The target is a CENP-V/GFA domain-containing protein from Sistotremastrum.

Target sequence: MPITGTCLCEQIRLTVDLDQLPETSACFCSNCKKAGSTPMSVVMRTPREKVTIDGKPNVYPDITTTSGVIMDRLFCGNCGSPVLSRTPLDPNHYYLKAAFFDHPIPQPTKIDFEHRKEPWVHYDIGTSASVAHL

Starting minibinder sequence: NPDEKAALELLSGFIQIYQKALKKHGGDEKAAKKEAKEKILEYTAPFVDSYSDKQKEVMKRFLEFLDQ

Modelled complex:
Amino acid sequence: MPITGTCLCEQIRLTVDLDQLPETSACFCSNCKKAGSTPMSVVMRTPREKVTIDGKPNVYPDITTTSGVIMDRLFCGNCGSPVLSRTPLDPNHYYLKAAFFDHPIPQPTKIDFEHRKEPWVHYDIGTSASVAHL
Amino acid sequence: NPDEKAALELLSGFIQIYQKALKKHGGDEKAAKKEAKEKILEYTAPFVDSYSDKQKEVMKRFLEFLDQ
């Protein structure tokens, strides 16, 4: 069954043509925090061919990335809901905001920029794999 | 053509890396090409396994340009 989510005003809909949601990643980088107004961004790296976008998200071409390569950040221009990110260096995938979907968020299996995690944020993810792994 | 669009998107990313290096080095192409090659290899490493044959060819050709 396809998995769907909408922005707050329901003008933007994502449909993922997969049997289950992809594994998620948690990211604590400053750009992810700002883009989502959140202490931690949870995303699903998903093949673009499996994703249908209904509606017309606004696009912010973020040039402040470490590489200097544009990261497009898509959001609803009406309600402000973050939708997904994309980069030319990973052109076959979208990074979907996991909270966009009406589905329980899978436990993250990967953590990025953990050293930027707020000290009051505690998480229970892949305790043996993620925490023990460098 | 979606395949061609995706390959052109990748090329755009490589050009952005090179242009940033060129600006950093004041237009010194030799220094910029060396830095851009190092950065491209570093920043694409997590994703290269998902590249199509067309995208890998774009990367190969761009790296050859940087070696000139």

All structures and effects on binding described here are computed predictions, not measurements.

## Variant 1: E9H/L10G

Both replacements lie in the binder's first helix. Glu9 forms a salt bridge with target Arg48 and rests against Pro88 and Pro91, while Leu10 touches target Leu89 and Pro91. Together, the replacements are predicted to hurt binding badly, so the starting design remains the current lead. No reliable bound arrangement emerges. Losing the charge pair, losing leucine's nonpolar surface and loosening the helix with glycine could all contribute.

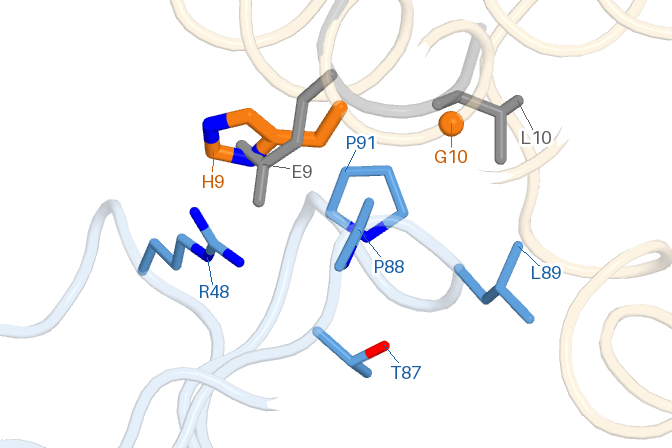
E9H/L10G is overlaid on the earlier design's pose near target Arg48, Leu89 and Pro91, with old side chains gray, new ones orange and target residues blue. Here and below, any dashes link polar atoms that lie close in one sampled model; a bond that most other predictions lack is treated as absent in the text.

## Variant 2: Q16M

Binder Gln16, in the first helix, lies against target Val69 and Ile70 and hydrogen-bonds to the Ile70 backbone. On this prediction, Q16M would make binding stronger, and the variant becomes the current lead. Met16 keeps both neighbors but gives up the hydrogen bond. A flexible, nonpolar side chain probably suits this greasy patch well enough to repay that loss.

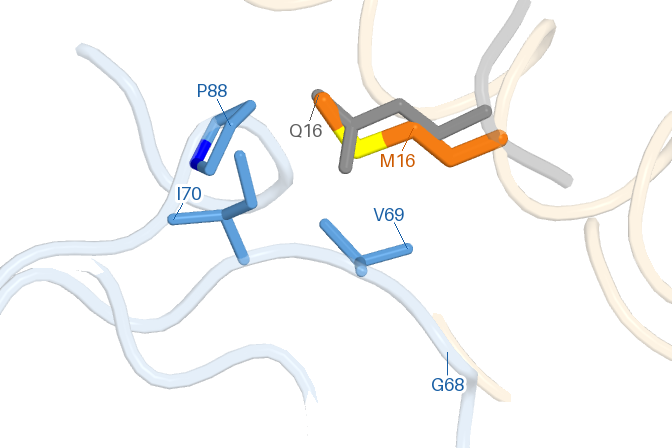
Q16M is shown beside target Val69 and Ile70.

## Variant 3: F47K/S50L

In the binder loop after the second helix, Phe47 covers target Leu89 and Asp90. Ser50 hydrogen-bonds to target Arg45 and, through its backbone, to Asn92. With F47K/S50L in place, predicted binding is far weaker than for the current lead. The model cannot place this binder with confidence. Lysine may be a poor partner for Leu89, and leucine lacks serine's hydroxyl, but their effects cannot be separated.

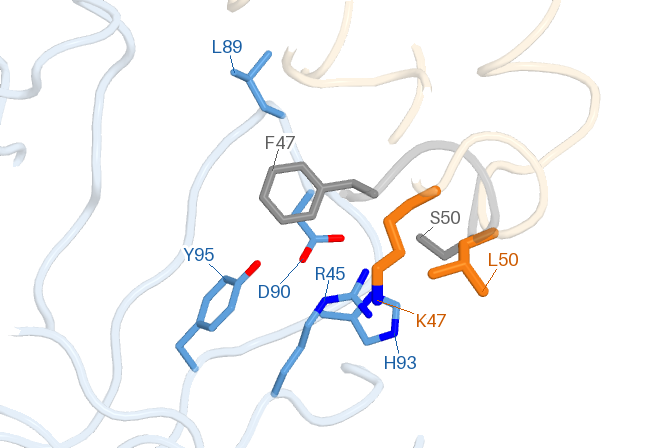
F47K/S50L is overlaid on the earlier design's pose near target Arg45, Leu89 and Asp90.

## Variant 4: K20R/F47M

In the current lead, Lys20 of the first helix hydrogen-bonds to the backbone of target Thr66, and loop residue Phe47 meets target Leu89 and Asp90. Per the model, K20R/F47M probably lowers affinity sharply, and both replacements are dropped. No dependable complex is found. Although charge is preserved at one site and hydrophobicity at the other, side-chain shape may matter at either.

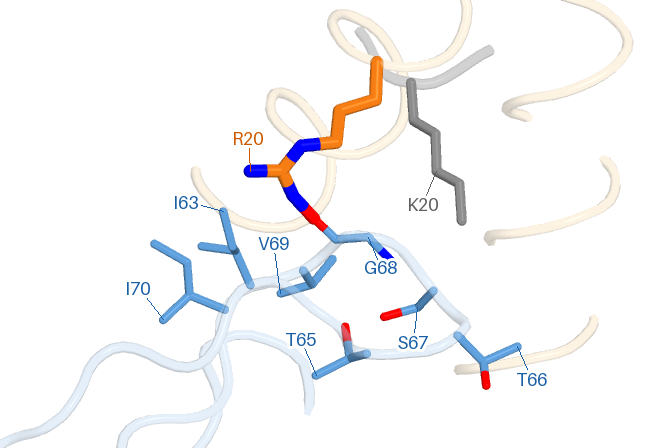
K20R is shown near target Thr66, Ser67 and Gly68.

## Variant 5: Y43F/S50Y

Tyr43, in the binder's second helix, leans on target Ser67, while loop residue Ser50 bonds to target Arg45 and Asn92. The pair is predicted to hurt binding severely and is not kept. The binder's placement is uncertain. Tyrosine may be too bulky for position 50, though the hydroxyl lost at position 43 could also matter.

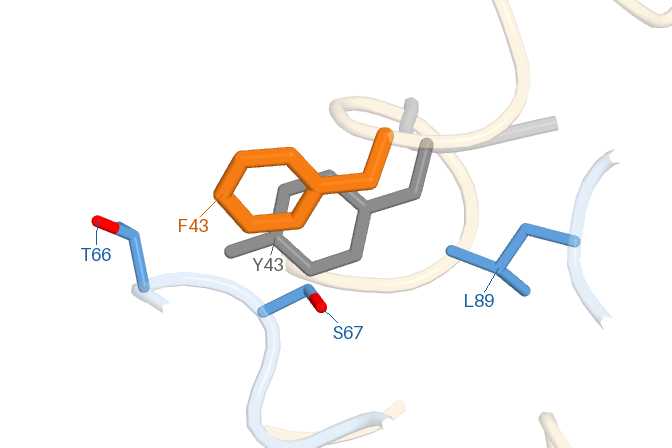
Y43F is shown near target Thr66, Ser67 and Leu89.

## Variant 6: E9W/E35D

Binder Glu9 pairs with target Arg48 and touches Pro88 and Pro91. Glu35, in the second helix, has no lasting contact with the target. On this prediction, E9W/E35D would strengthen binding, and both replacements enter the current lead. Trp9 loses the salt bridge but spreads over target Arg86, Thr87, Pro88 and Pro91, while Asp35 makes no steady contact. The broad ring is the likelier source of the gain, although it is not tested alone.

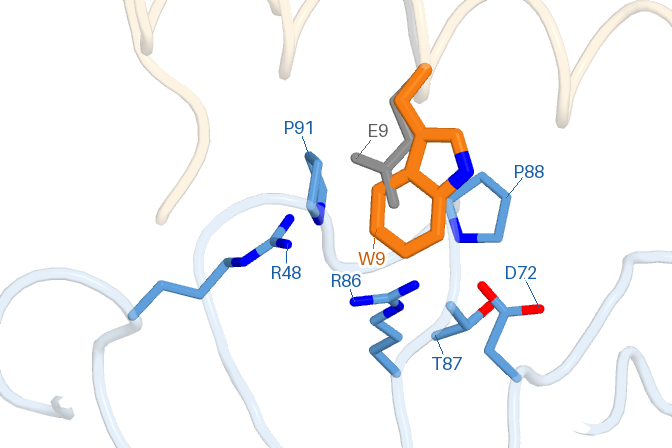
E9W is shown among target Arg48, Arg86, Thr87, Pro88 and Pro91.

## Variant 7: S52N

Ser52, in the binder loop, only grazes target Asn92. With S52N in place, computed binding is about the same as for the current lead, which keeps its serine. Asn52 likewise just brushes Asn92, and binder Gln55 picks up contact with target Pro91. This position seems peripheral enough to accept either small polar residue.

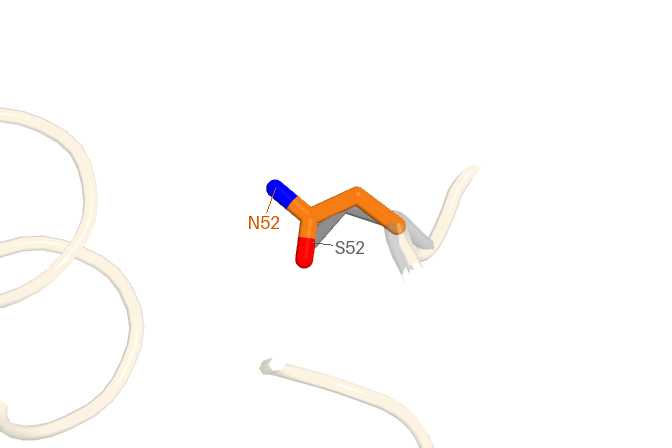
S52N is shown with no target residue close enough to be drawn.

## Variant 8: F47Q/S50G

These replacements affect binder Phe47, which lies on target Leu89 and Asp90, and Ser50, which bonds to target Arg45 and Asn92. Per the model, they probably reduce affinity greatly, and the current lead stands. No trustworthy binding geometry results. Glutamine removes an aromatic surface and glycine may make the loop more mobile, so either could unsettle this edge of the interface.

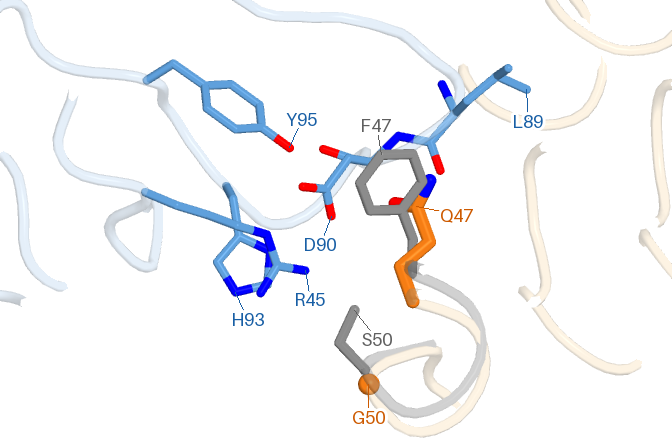
F47Q/S50G is overlaid on the earlier design's pose near target Arg45, Leu89 and Asp90.

## Variant 9: F47N

Here binder Phe47, the neighbor of target Leu89 and Asp90, is replaced alone. The change is predicted to hurt binding and is set aside. Asn47 still touches Asp90 and gains a hydrogen bond to target Arg45, but it no longer covers Leu89. The new polar bond apparently cannot make up for the ring's nonpolar contact.

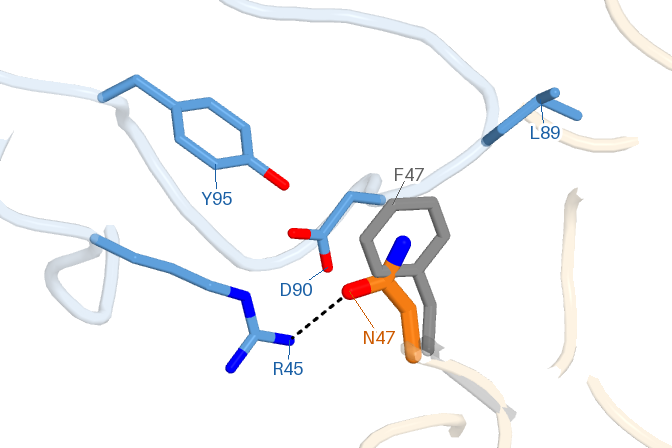
F47N is shown near target Arg45, Leu89 and Asp90.

## Variant 10: L10Y

Leu10, in the binder's first helix, fits against target Leu89 and Pro91. On this prediction, L10Y would make binding weaker, so leucine stays. Tyr10 retains Pro91 but loses Leu89. A long, flat ring probably cannot follow this surface as closely as leucine's branched tip does.

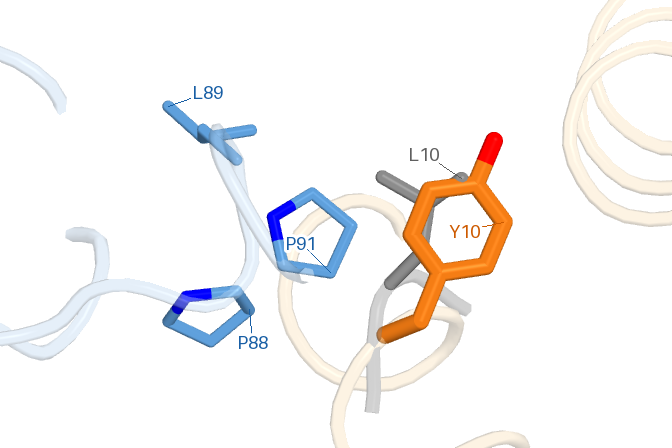
L10Y is shown beside target Pro88, Leu89 and Pro91.

## Variant 11: M16L/Q55T

Binder Met16 lies on target Val69 and Ile70, and Gln55, in the third helix, hydrogen-bonds to target Asn92. With M16L/Q55T in place, predicted binding is much weaker than for the current lead. Leu16 makes no steady contact, and Thr55 only skims target Pro91. Binder Ser50 also loses its backbone bond to Asn92, although Ala6 gains contact with Pro91. Both new side chains are shorter, so lost reach is a plausible cause at either site.

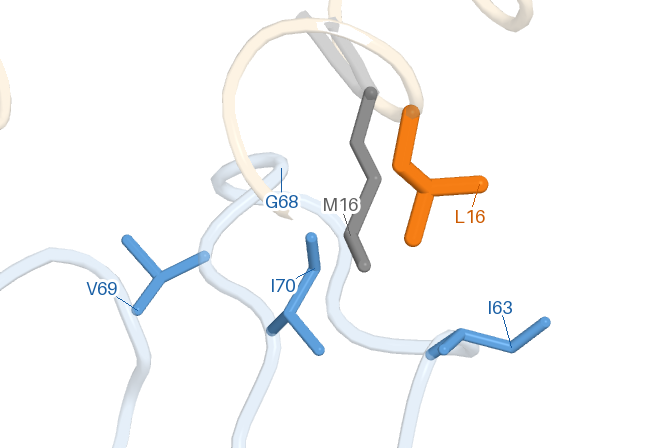
M16L is shown near target Val69 and Ile70.

## Variant 12: L10I/G13E

In the first helix, binder Leu10 contacts target Leu89 and Pro91, while Gly13 sits just within reach of target Val69, Pro88 and Leu89. Per the model, L10I/G13E probably lowers affinity steeply, and neither replacement is retained. No convincing complex is produced. Glutamate may force bulk and charge into a tight nonpolar space, although isoleucine's different branching could also spoil the fit.

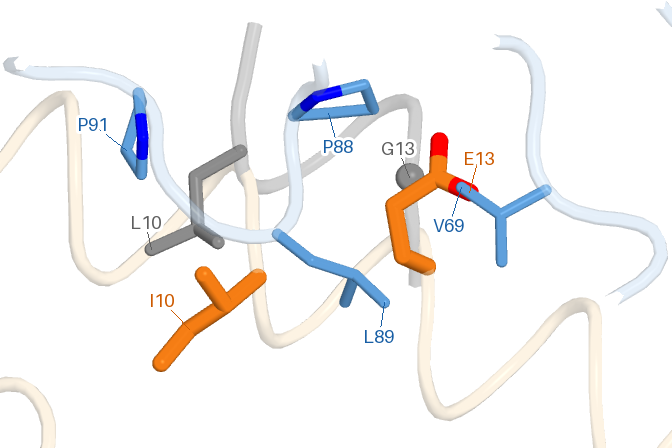
L10I/G13E is shown near target Val69, Pro88, Leu89 and Pro91.

## Variant 13: K5E/W9Y

Lys5, early in the binder's first helix, has no stable target contact. Trp9 covers target Arg86, Thr87, Pro88 and Pro91. The pair is predicted to help binding, and this variant becomes the current lead. Glu5 forms salt bridges with target Arg48 and Arg86. Tyr9 keeps tryptophan's contacts and adds hydrogen bonds to target Asp72 and the Arg86 backbone, while binder Ala6 settles against Pro91. Complementary charge and a ring with a well-placed hydroxyl both plausibly help, but their shares are unknown.

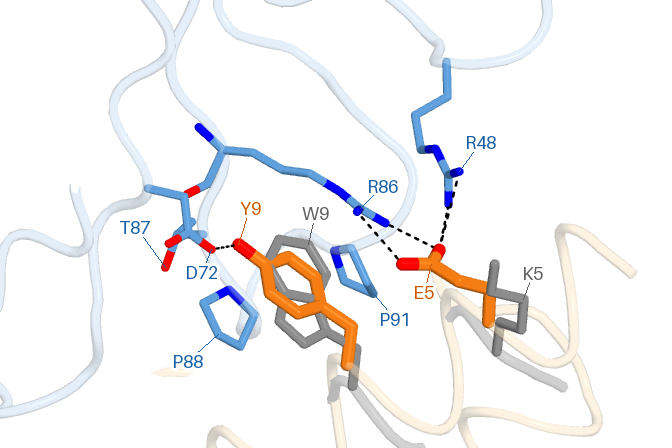
K5E/W9Y is shown among target Arg48, Asp72, Arg86, Pro88 and Pro91.

## Variant 14: E5K/Y43A

Binder Glu5 pairs with target Arg48 and Arg86, and Tyr43 rests on target Ser67. On this prediction, E5K/Y43A would make binding far weaker, leaving the current lead unchanged. Lys5 loses the salt bridges, and Ala43 scarcely reaches target Ser67 and Leu89. Binder Tyr9 loses its hydrogen bonds and Ala6 leaves Pro91, despite new contacts from Lys20 to target Gly68 and Ser50 to target Arg45. Charge repulsion and the missing ring may both shift the binder's seating.

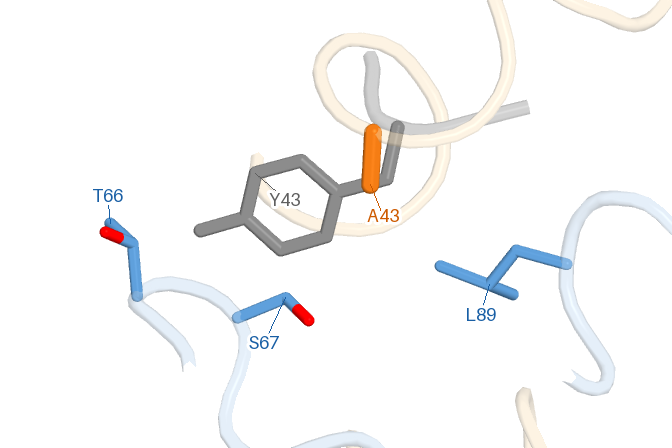
Y43A is shown near target Thr66, Ser67 and Leu89.

## Variant 15: L10H

Binder Leu10 again starts in contact with target Leu89 and Pro91. With L10H in place, computed binding is far weaker than for the current lead. His10 touches only Pro91. Binder Ile17 also loses Leu89 and Ala6 loses Pro91, though Gln55 gains Pro91. As with tyrosine, a ring here fails to hold Leu89, and histidine's polarity probably suits the site poorly.

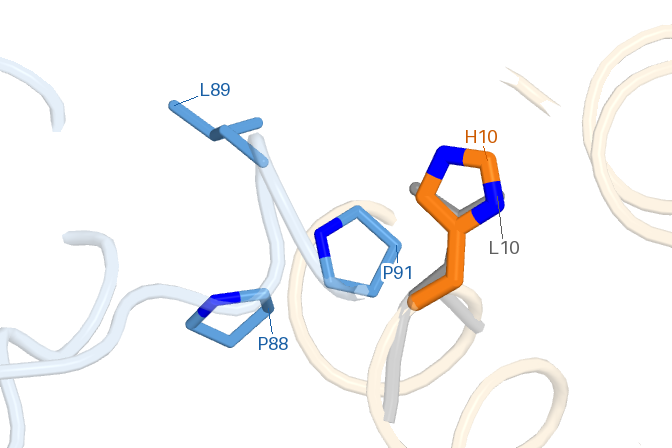
L10H is shown beside target Pro88, Leu89 and Pro91.

## Variant 16: Y43R/Y51M

Binder Tyr43 contacts target Ser67. Tyr51, in the binder loop, hydrogen-bonds to the backbone of target Leu89 and lies against Pro91. Per the model, Y43R/Y51M probably cuts affinity heavily, so both tyrosines stay. The bound position cannot be established. Methionine cannot donate the hydrogen bond, and arginine puts a flexible, charged chain where a ring stood, so either may be responsible.

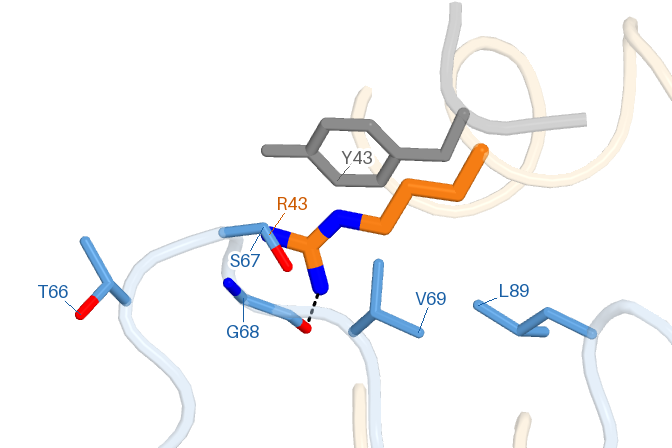
Y43R is shown near target Thr66, Ser67 and Leu89.

## Variant 17: Y9E/F47L

Binder Tyr9 bonds to target Asp72 and the Arg86 backbone while covering Arg86 through Pro88, and Pro91. Phe47 meets target Leu89 and Asp90. The pair is predicted to hurt binding and is not carried forward. Leu47 keeps both neighbors, and binder Ser50 regains its bond to Arg45. Glu9 pairs with target Arg48 and touches the prolines, but tyrosine's hydrogen bonds disappear, along with Glu5's salt bridges and Ala6's contact. The contacts point toward position 9, without clearing Leu47.

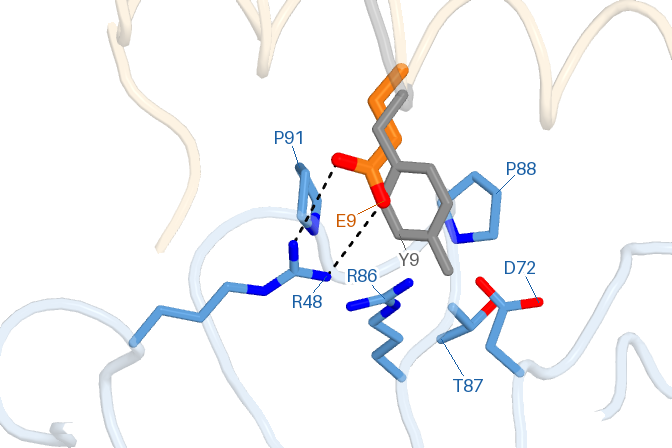
Y9E is shown near target Arg48, Asp72, Arg86 and Pro88.

## Variant 18: Y9E/Y43F

Binder Tyr9, bonded to target Asp72 and Arg86, is now replaced alongside Tyr43, the neighbor of target Ser67. On this prediction, Y9E/Y43F would weaken binding, and the current lead holds. Phe43 keeps Ser67 and adds target Thr66, and binder Ser50 bonds to Arg45. Once more, Glu9 takes target Arg48 while Glu5 loses its salt bridges. The repetition suggests that the glutamates compete, and that the lost tyrosine contacts go unreplaced.

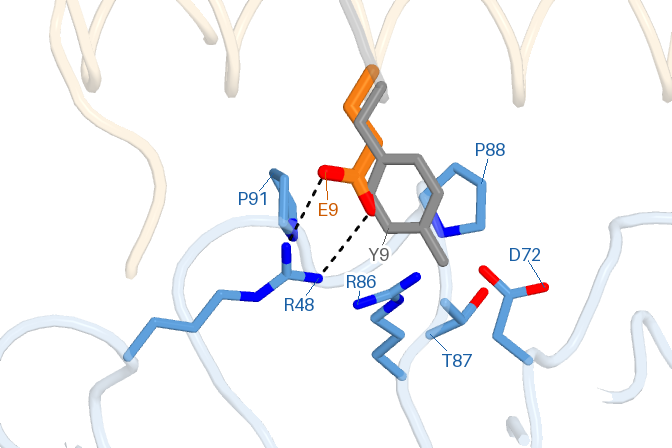
Y9E is shown among target Arg48, Asp72, Arg86 and Pro91.

## Variant 19: A6F/Y9R

In the first helix, binder Ala6 touches target Pro91, and Tyr9 spans the patch around target Asp72, Arg86 and Pro88. With A6F/Y9R in place, predicted binding is much weaker than for the current lead. Phe6 reaches target Arg48 and Pro91, and binder Ser50 bonds to Arg45, but Arg9 merely brushes Pro88 and Glu5 loses its salt bridges. The target's arginines may repel Arg9, while Phe6 may obstruct Glu5.

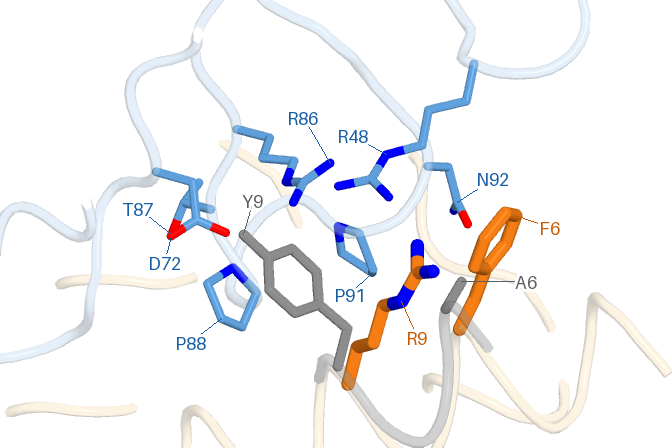
A6F/Y9R is shown near target Arg48, Arg86, Pro88 and Pro91.

## The final design

The best design is variant 13, which carries K5E/E9Y/Q16M/E35D relative to the start. It is predicted to bind far better than the starting design, with a confidently modelled interface.

Final sequence: NPDEEAALYLLSGFIMIYQKALKKHGGDEKAAKKDAKEKILEYTAPFVDSYSDKQKEVMKRFLEFLDQ

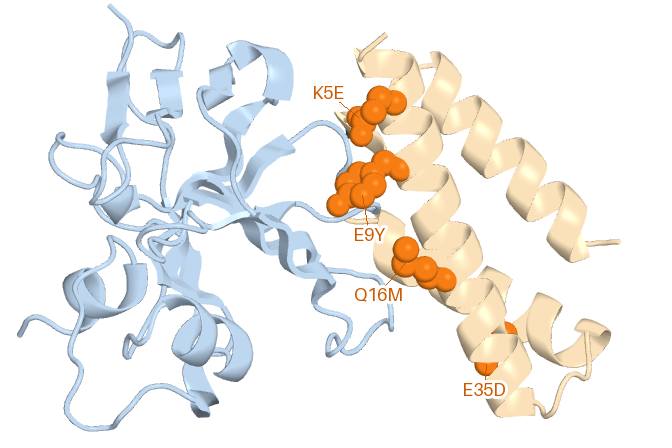
The final complex shows the target in pale blue and the binder in pale orange, with side chains that differ from the start as orange spheres.

The predictions favor a binder that surrounds target Leu89 and Pro91 with well-fitted nonpolar side chains. Binder Leu10 and Phe47 have the clearest support, since single replacements at either site lose Leu89 and weaken predicted binding. Phe14, Ile17 and Ala6 complete this surface, and methionine is favored at position 16 against target Val69 and Ile70.

Beside this core, the predictions favor an aromatic residue at binder position 9, particularly tyrosine bonding to target Asp72 and the Arg86 backbone, together with glutamate at position 5 facing target Arg48 and Arg86. Binder Ser50 and Gln55 hold target Asn92, Tyr51 bonds to the Leu89 backbone, and Lys20 and Tyr43 meet target Thr66 and Ser67. These residues and the small Gly13 appear worth keeping, although they are replaced only in pairs of changes.

The predicted results argue against rings at binder position 10, polar residues at 47, charge of either sign at 9 and, more tentatively, bulk at 13 or 50. New polar bonds appear most useful when the nonpolar contacts around target Leu89 stay intact.